A mostly helical protein surface poses an awkward problem for a nanobody: greasy side chains lie right beside charged ones, and the binder has to cover the first kind without stranding the second away from water. The target here is a DUSAM domain-containing protein from Haloferax, possibly a single domain of it.

Target sequence: MTDAVDLPVRVRDALTAAFGDAREAIRSGDTETARECTEKASRILQHKVPPSPLKEQLKHGLAAVERTVADEPLVASEYLRLMKQLLDE

Starting nanobody: QVQLQESGGGLVQAGGSLRLSCAASGRTSSLSFMGWFRQAPGKEREFVTAIIWDGGLTNYADSVKGRFTISRDNAKNTAYLQMNSLKPEDTAVYYCAGLSVSLSRSDPSRVYWGQGTQVTVSS

Numbering is sequential along each chain and follows no antibody scheme. Structures and outcomes alike are computed, so a prediction stands behind each verdict and no experiment does.

At the start, the nanobody's CDRs and part of its framework lie across the target's Leu74, Val75, Tyr79, Leu82 and Leu86, with Arg67, Glu72, Glu78 and Arg81 supplying nearby charge. Each mutant makes one swap in the running best and is compared with it.

We begin with Ser32→Asn in CDR1, where the serine only grazes the target's Tyr79. The modelled interface improves greatly, and this becomes the running best. Asn32 hydrogen-bonds to Tyr79 and the binder's Phe33 gains the target's Val75, although the binder's Asn59 loses its hydrogen bond to Arg81. The longer side chain probably closes a gap beside the tyrosine.

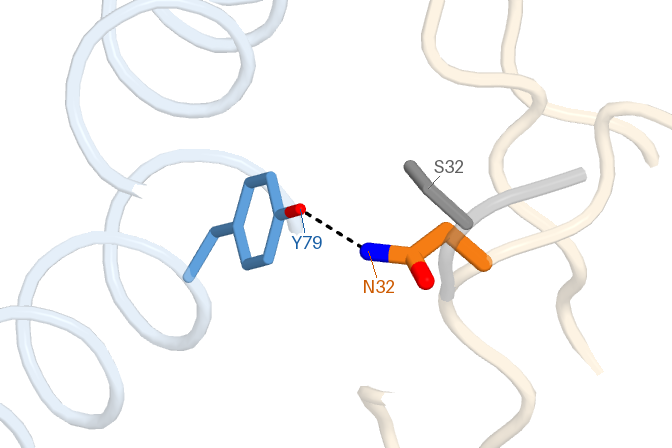
Ser32→Asn beside Tyr79, with the old side chain in gray, the new one in orange and the target in blue. In every panel, a dashed line is a polar contact in that particular model; the text counts only contacts that most of the models share.

Ser104→Gln alters a CDR3 residue whose backbone hydrogen-bonds to the target's Arg67. This mutant is predicted to bind much more weakly. Gln104 finds no lasting partner, and Arg67 bonds instead to the binder's Ser102 and Ser109. Since a backbone bond is lost, I suspect the larger side chain rearranges the loop.

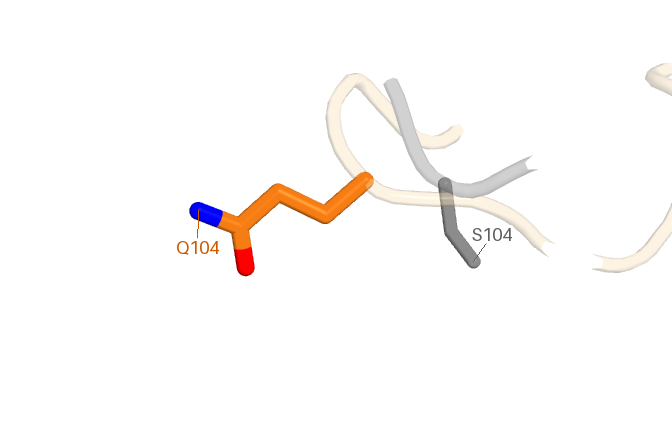
Ser104→Gln, with no target residue near enough to be drawn.

In CDR2, Ile52→Leu changes a side chain that rests on the target's Leu82. The swap is predicted to stabilize the complex, and it joins Asn32 in the running best. Leu52 reaches Tyr79 and Leu86 as well as Leu82. The binder's Phe33 gains Glu78 and Asn59 recovers its bond to Arg81, while Trp53 lets go of the target's Gln57, Tyr79 and Leu86. Moving the branch one carbon outward seems to fit this hydrophobic patch better.

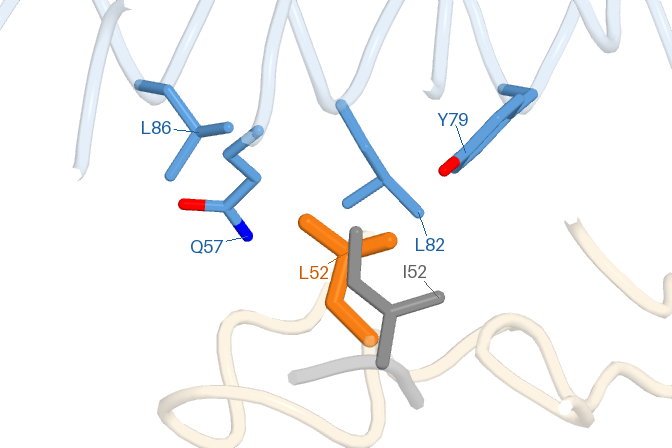
Ile52→Leu among the target's Gln57, Tyr79, Leu82 and Leu86.

Leu99→Ser shortens a CDR3 side chain that leans against the target's Tyr79. The modelled interface deteriorates sharply, and the prediction no longer settles on a reliable binding arrangement. A small hydroxyl presumably cannot replace the leucine's nonpolar cover beside the ring.

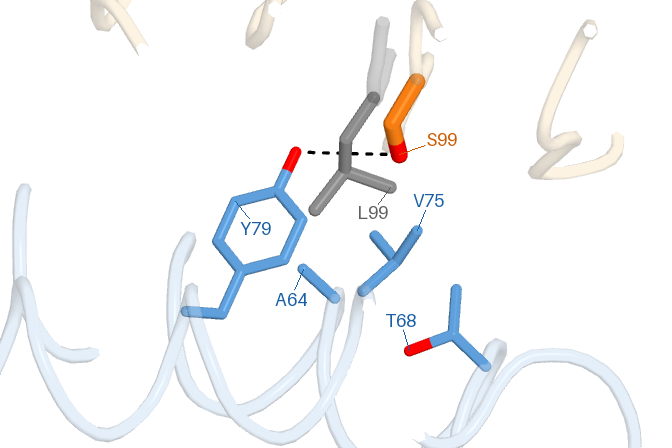
Leu99→Ser near the target's Ala64, Thr68, Val75 and Tyr79.

Leu99→Trp puts a large aromatic at that same contact with Tyr79. It is predicted to be very harmful, again leaving the binder's placement uncertain. Hydrophobicity alone is evidently not enough, and the indole may be too big for the space.

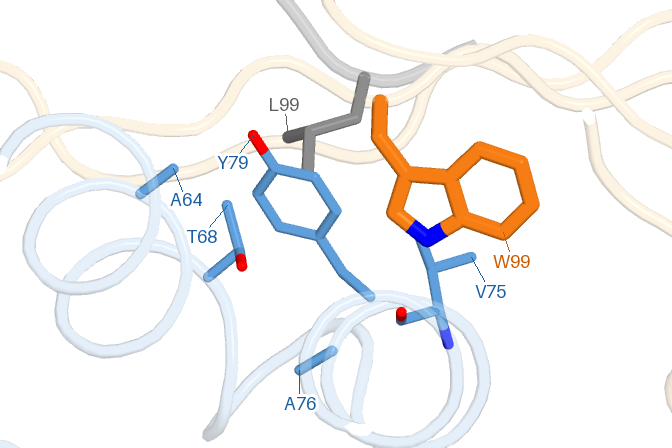
Leu99→Trp laid onto the earlier pose, near the target's Ala64, Thr68, Val75, Ala76 and Tyr79.

Further along CDR3, Ser109→Asp adds a charge where the running best touches the target's Ala64. Predicted binding is far weaker. Asp109 does form a salt bridge with the target's Arg67, but the binder's Pro108 loses that arginine, and framework residues Phe37 and Arg45 lose Glu78 and Leu74, respectively. An exposed ion pair probably repays too little for the disturbed packing.

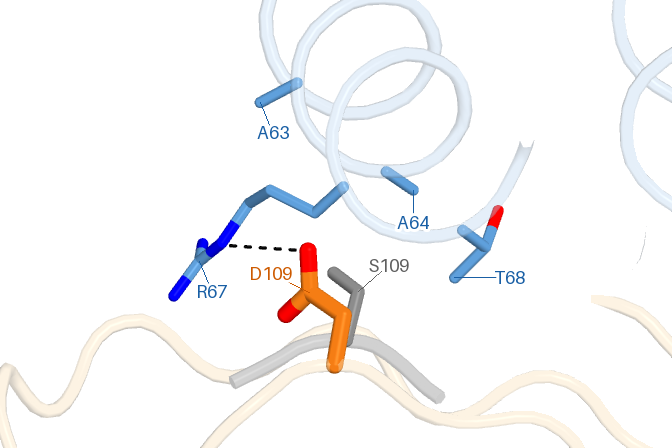
Ser109→Asp with the target's Ala63, Ala64, Arg67 and Thr68.

Phe33→Ile replaces a CDR1 ring that spans the target's Val75, Glu78, Tyr79 and Leu82. The complex is predicted to be strongly destabilized. The nanobody docks differently, with Ile33 against Leu74, Val75 and Glu78 and away from Tyr79 and Leu82. The broad ring likely fixes the binder's position along this helix in a way the smaller side chain cannot.

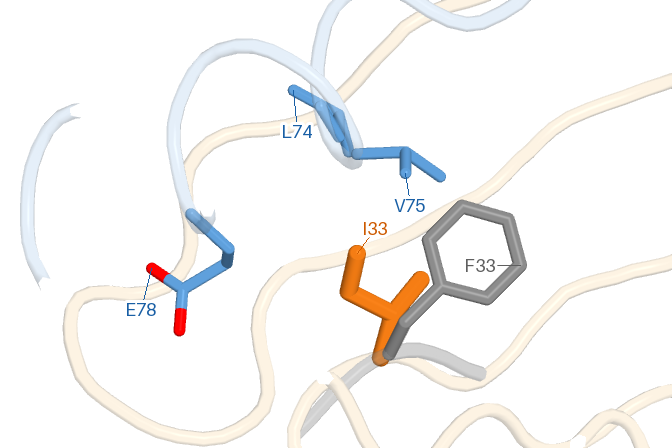
Phe33→Ile with the old binder laid onto the new pose, beside the target's Leu74, Val75 and Glu78.

Thr58→Gly removes the side chain from a CDR2 residue whose backbone hydrogen-bonds to the target's Gln85. The modelled interface deteriorates badly, and no dependable docking emerges. Glycine could make the same bond, so the contacts do not explain this; perhaps the β-branched threonine keeps the strand in shape.

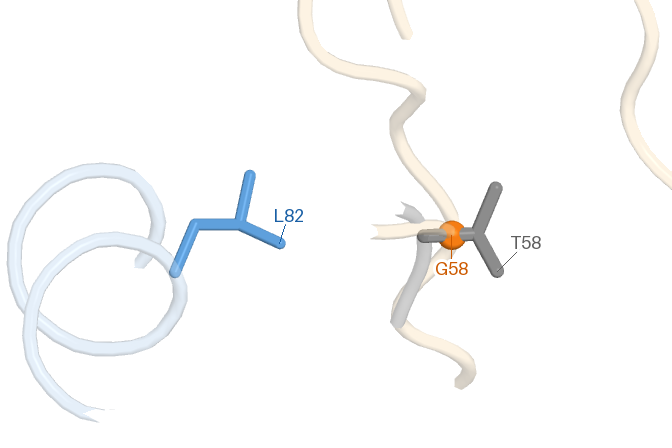
Thr58→Gly laid onto the earlier pose, near the target's Leu82.

Next door, Asn59→Trp replaces an amide that both hydrogen-bonds to and nestles against the target's Arg81 and Gln85. This swap is predicted to be very harmful. Trp59 touches Leu82 instead, and the binder's Val101 gains Ala63, but Phe33 loses Glu78 and Leu82, and Phe37 loses Glu78. The indole appears to give up well-matched polar partners while displacing the binder's own phenylalanines.

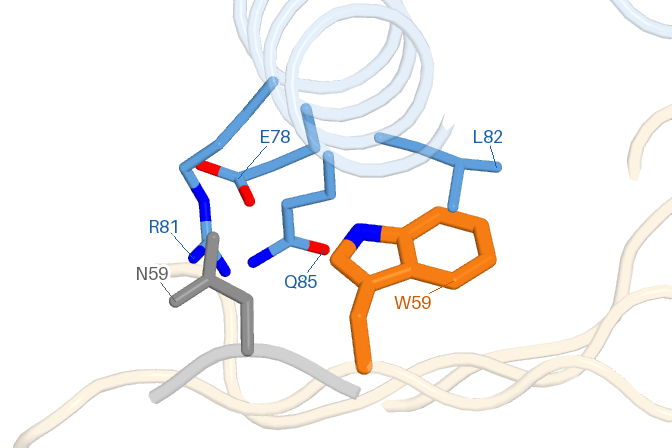
Asn59→Trp among the target's Glu78, Arg81, Leu82 and Gln85.

Val111→Tyr enlarges a CDR3 residue tucked against the target's Thr68, Glu72 and Val75. The mutant is predicted to bind much more weakly, with no trustworthy geometry for the complex. A nook that suits valine probably has no room for a phenol ring.

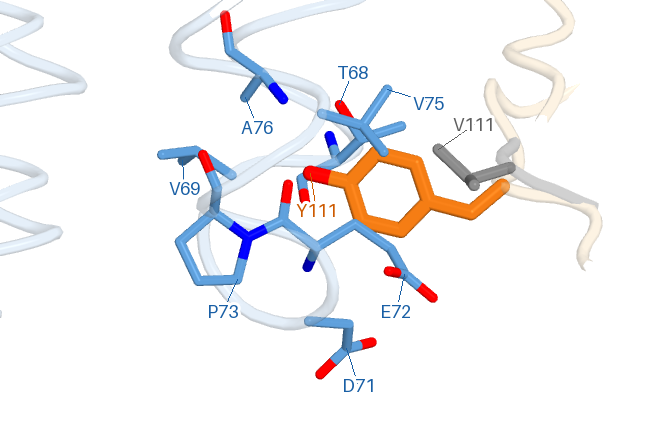
Val111→Tyr laid onto the earlier pose, with target residues including Thr68, Glu72 and Val75.

Ala50→Met lengthens a CDR2 side chain that just brushes the target's Leu82. The modelled interface deteriorates markedly. Met50 reaches Glu78 and Leu82, and smaller gains appear elsewhere, such as the binder's Leu99 meeting Ala64. Yet Phe33 loses both Glu78 and Leu82, and Phe37 loses Glu78. The methionine seems to compete for surface that the rings already cover.

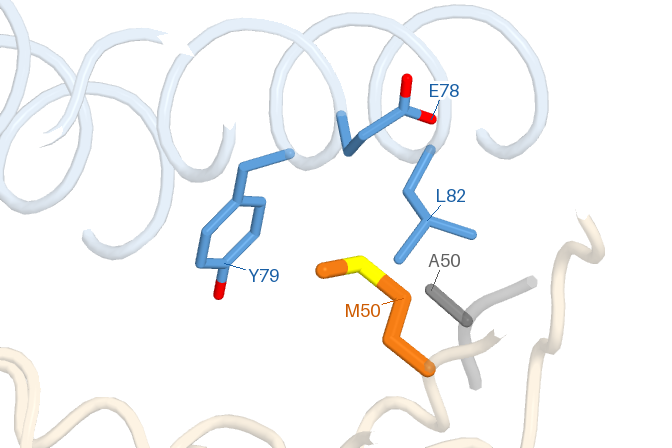
Ala50→Met facing the target's Glu78, Tyr79 and Leu82.

In CDR3, Leu103→Phe changes a side chain lying against the target's His60. This is predicted to destabilize the complex severely. Phe103 spreads over Lys59, His60 and Ala63, but the nanobody shifts: Asn32 loses its hydrogen bond to Tyr79, and Phe33 leaves Val75 and Glu78. Extra contact at the edge apparently comes at the expense of the center.

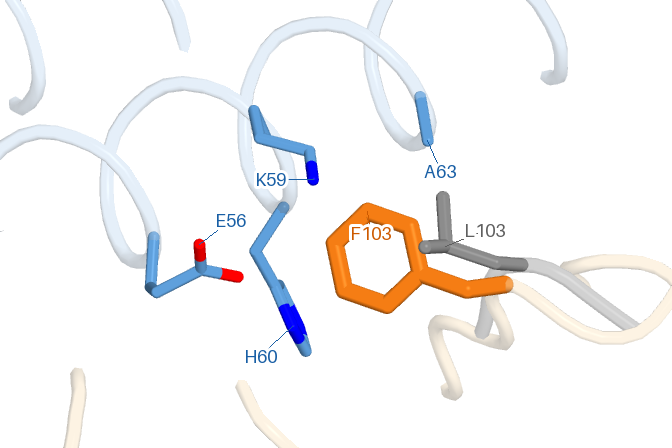
Leu103→Phe near the target's Glu56, Lys59, His60 and Ala63.

Leu52→Phe returns to the CDR2 residue that covers the target's Tyr79, Leu82 and Leu86. Much weaker binding is predicted. Phe52 keeps Tyr79 and Leu82 but misses Leu86. The binder's Trp53 regains Gln57, among other new contacts, while Asn32 loses its bond to Tyr79 and Phe33 loses Glu78 and Leu82. With leucine outperforming both isoleucine and phenylalanine, shape seems to matter here more than bulk.

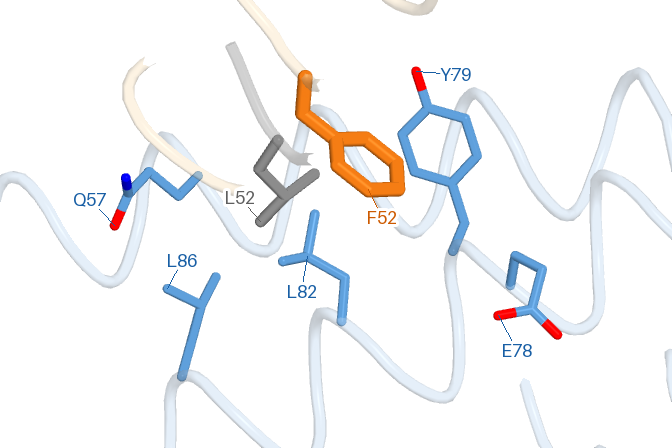
Leu52→Phe among the target's Gln57, Glu78, Tyr79, Leu82 and Leu86.

Leu99→Phe offers a medium-sized ring at the CDR3 contact with the target's Tyr79. Here the modelled interface deteriorates steeply. Phe99 touches Ala64 and Thr68 as well as Tyr79, and the binder's Trp53 and Asn59 find new partners, but Phe33 again loses Glu78 and Leu82, and Phe37 loses Glu78. Together with serine and tryptophan, this suggests a space that needs filling but tolerates little beyond leucine.

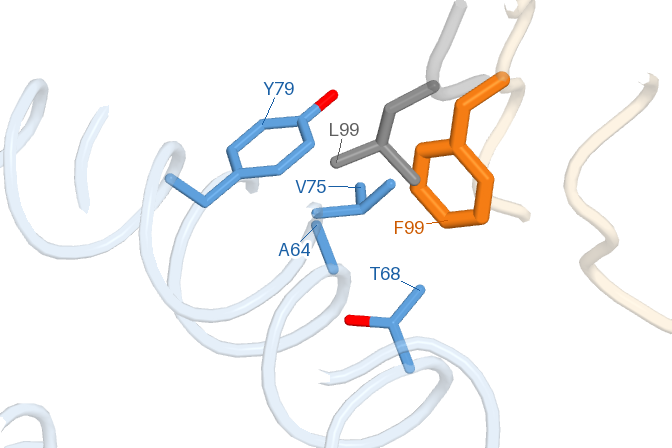
Leu99→Phe beside the target's Ala64, Thr68, Val75 and Tyr79.

Ser109→Arg brings a positive charge to the CDR3 position next to the target's Ala64. It is predicted to be strongly harmful. Arg109 makes no persistent contact, the binder's Arg110 ends up against the like-charged Arg67 of the target, and Leu103 and Pro108 lose His60 and Arg67, respectively. Repulsion may contribute, but aspartate also fares poorly, so the loop probably prefers something small and neutral here.

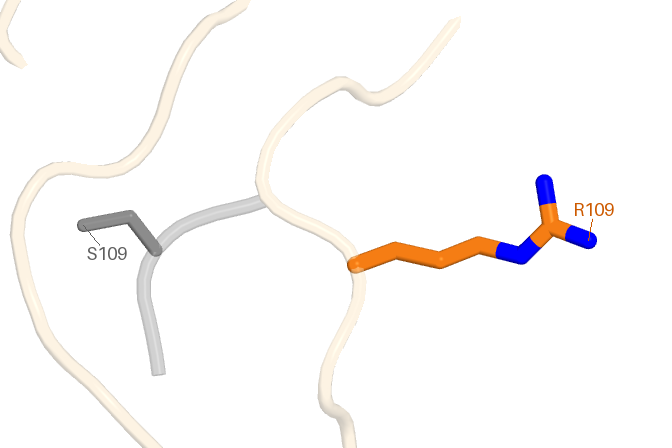
Ser109→Arg with the old binder laid onto the new pose and no target residue near enough to be drawn.

Asn32→Ile exchanges the CDR1 amide that hydrogen-bonds to the target's Tyr79 for a hydrocarbon. The swap is predicted to be harmless but brings no real gain, so the running best keeps asparagine. Ile32 lies against Tyr79 and the binder's Leu99 gains Ala64, while Asn59 and Tyr60 lose their bonds to Arg81 and Val101 leaves Tyr79. Reaching the tyrosine may therefore matter more than hydrogen-bonding to it.

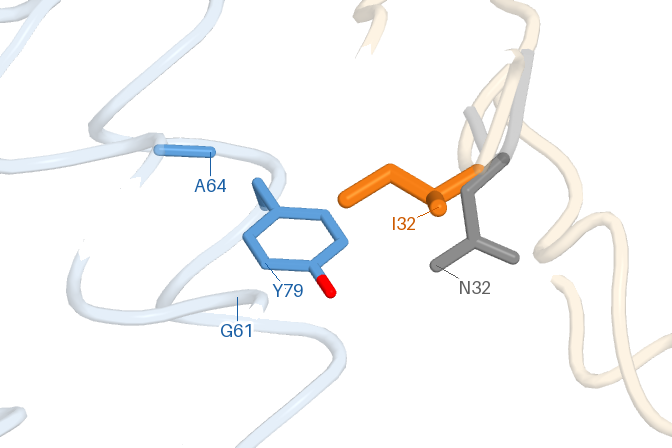
Asn32→Ile near the target's Gly61, Ala64 and Tyr79.

The best design overall carries Ser32→Asn and Ile52→Leu. It is predicted to bind far more tightly than the starting nanobody, and its interface is modelled with confidence.

Final sequence: QVQLQESGGGLVQAGGSLRLSCAASGRTSSLNFMGWFRQAPGKEREFVTAILWDGGLTNYADSVKGRFTISRDNAKNTAYLQMNSLKPEDTAVYYCAGLSVSLSRSDPSRVYWGQGTQVTVSS

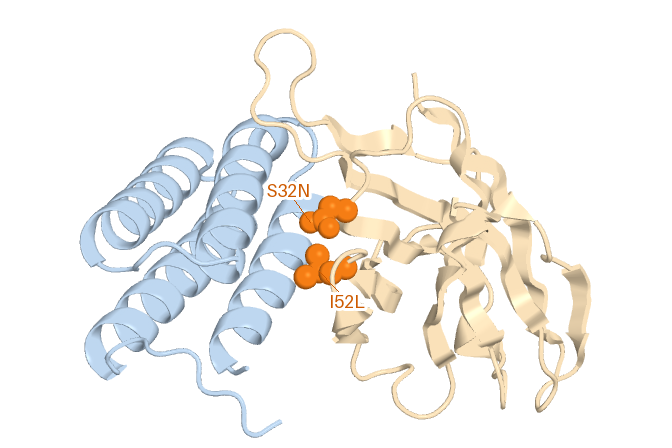
The whole final complex, with the target in pale blue, the binder in pale orange and the side chains of Asn32 and Leu52 as orange spheres.

The predictions favor a binder that closely covers the target's helical face from Val75 to Leu86, centered on Tyr79 and Leu82. On the nanobody, that means phenylalanine at 33, supported by framework Phe37, leucines at 52 and 99, and a residue at 32 long enough to reach Tyr79, whether asparagine or isoleucine. The target's Arg81 and Gln85 suit a compact polar partner such as Asn59, alongside backbone hydrogen bonds from Thr58 and Tyr60. Binder positions 50, 104, 109 and 111 do best staying small, and 103 prefers leucine to a ring.

The predictions disfavor extra bulk, charge of either sign at 109, and trimming Phe33, Thr58 or Leu99. Above all, they argue against buying a new contact at the cost of Phe33's hold on the central helix, a trade that repeatedly accompanies weaker predicted binding.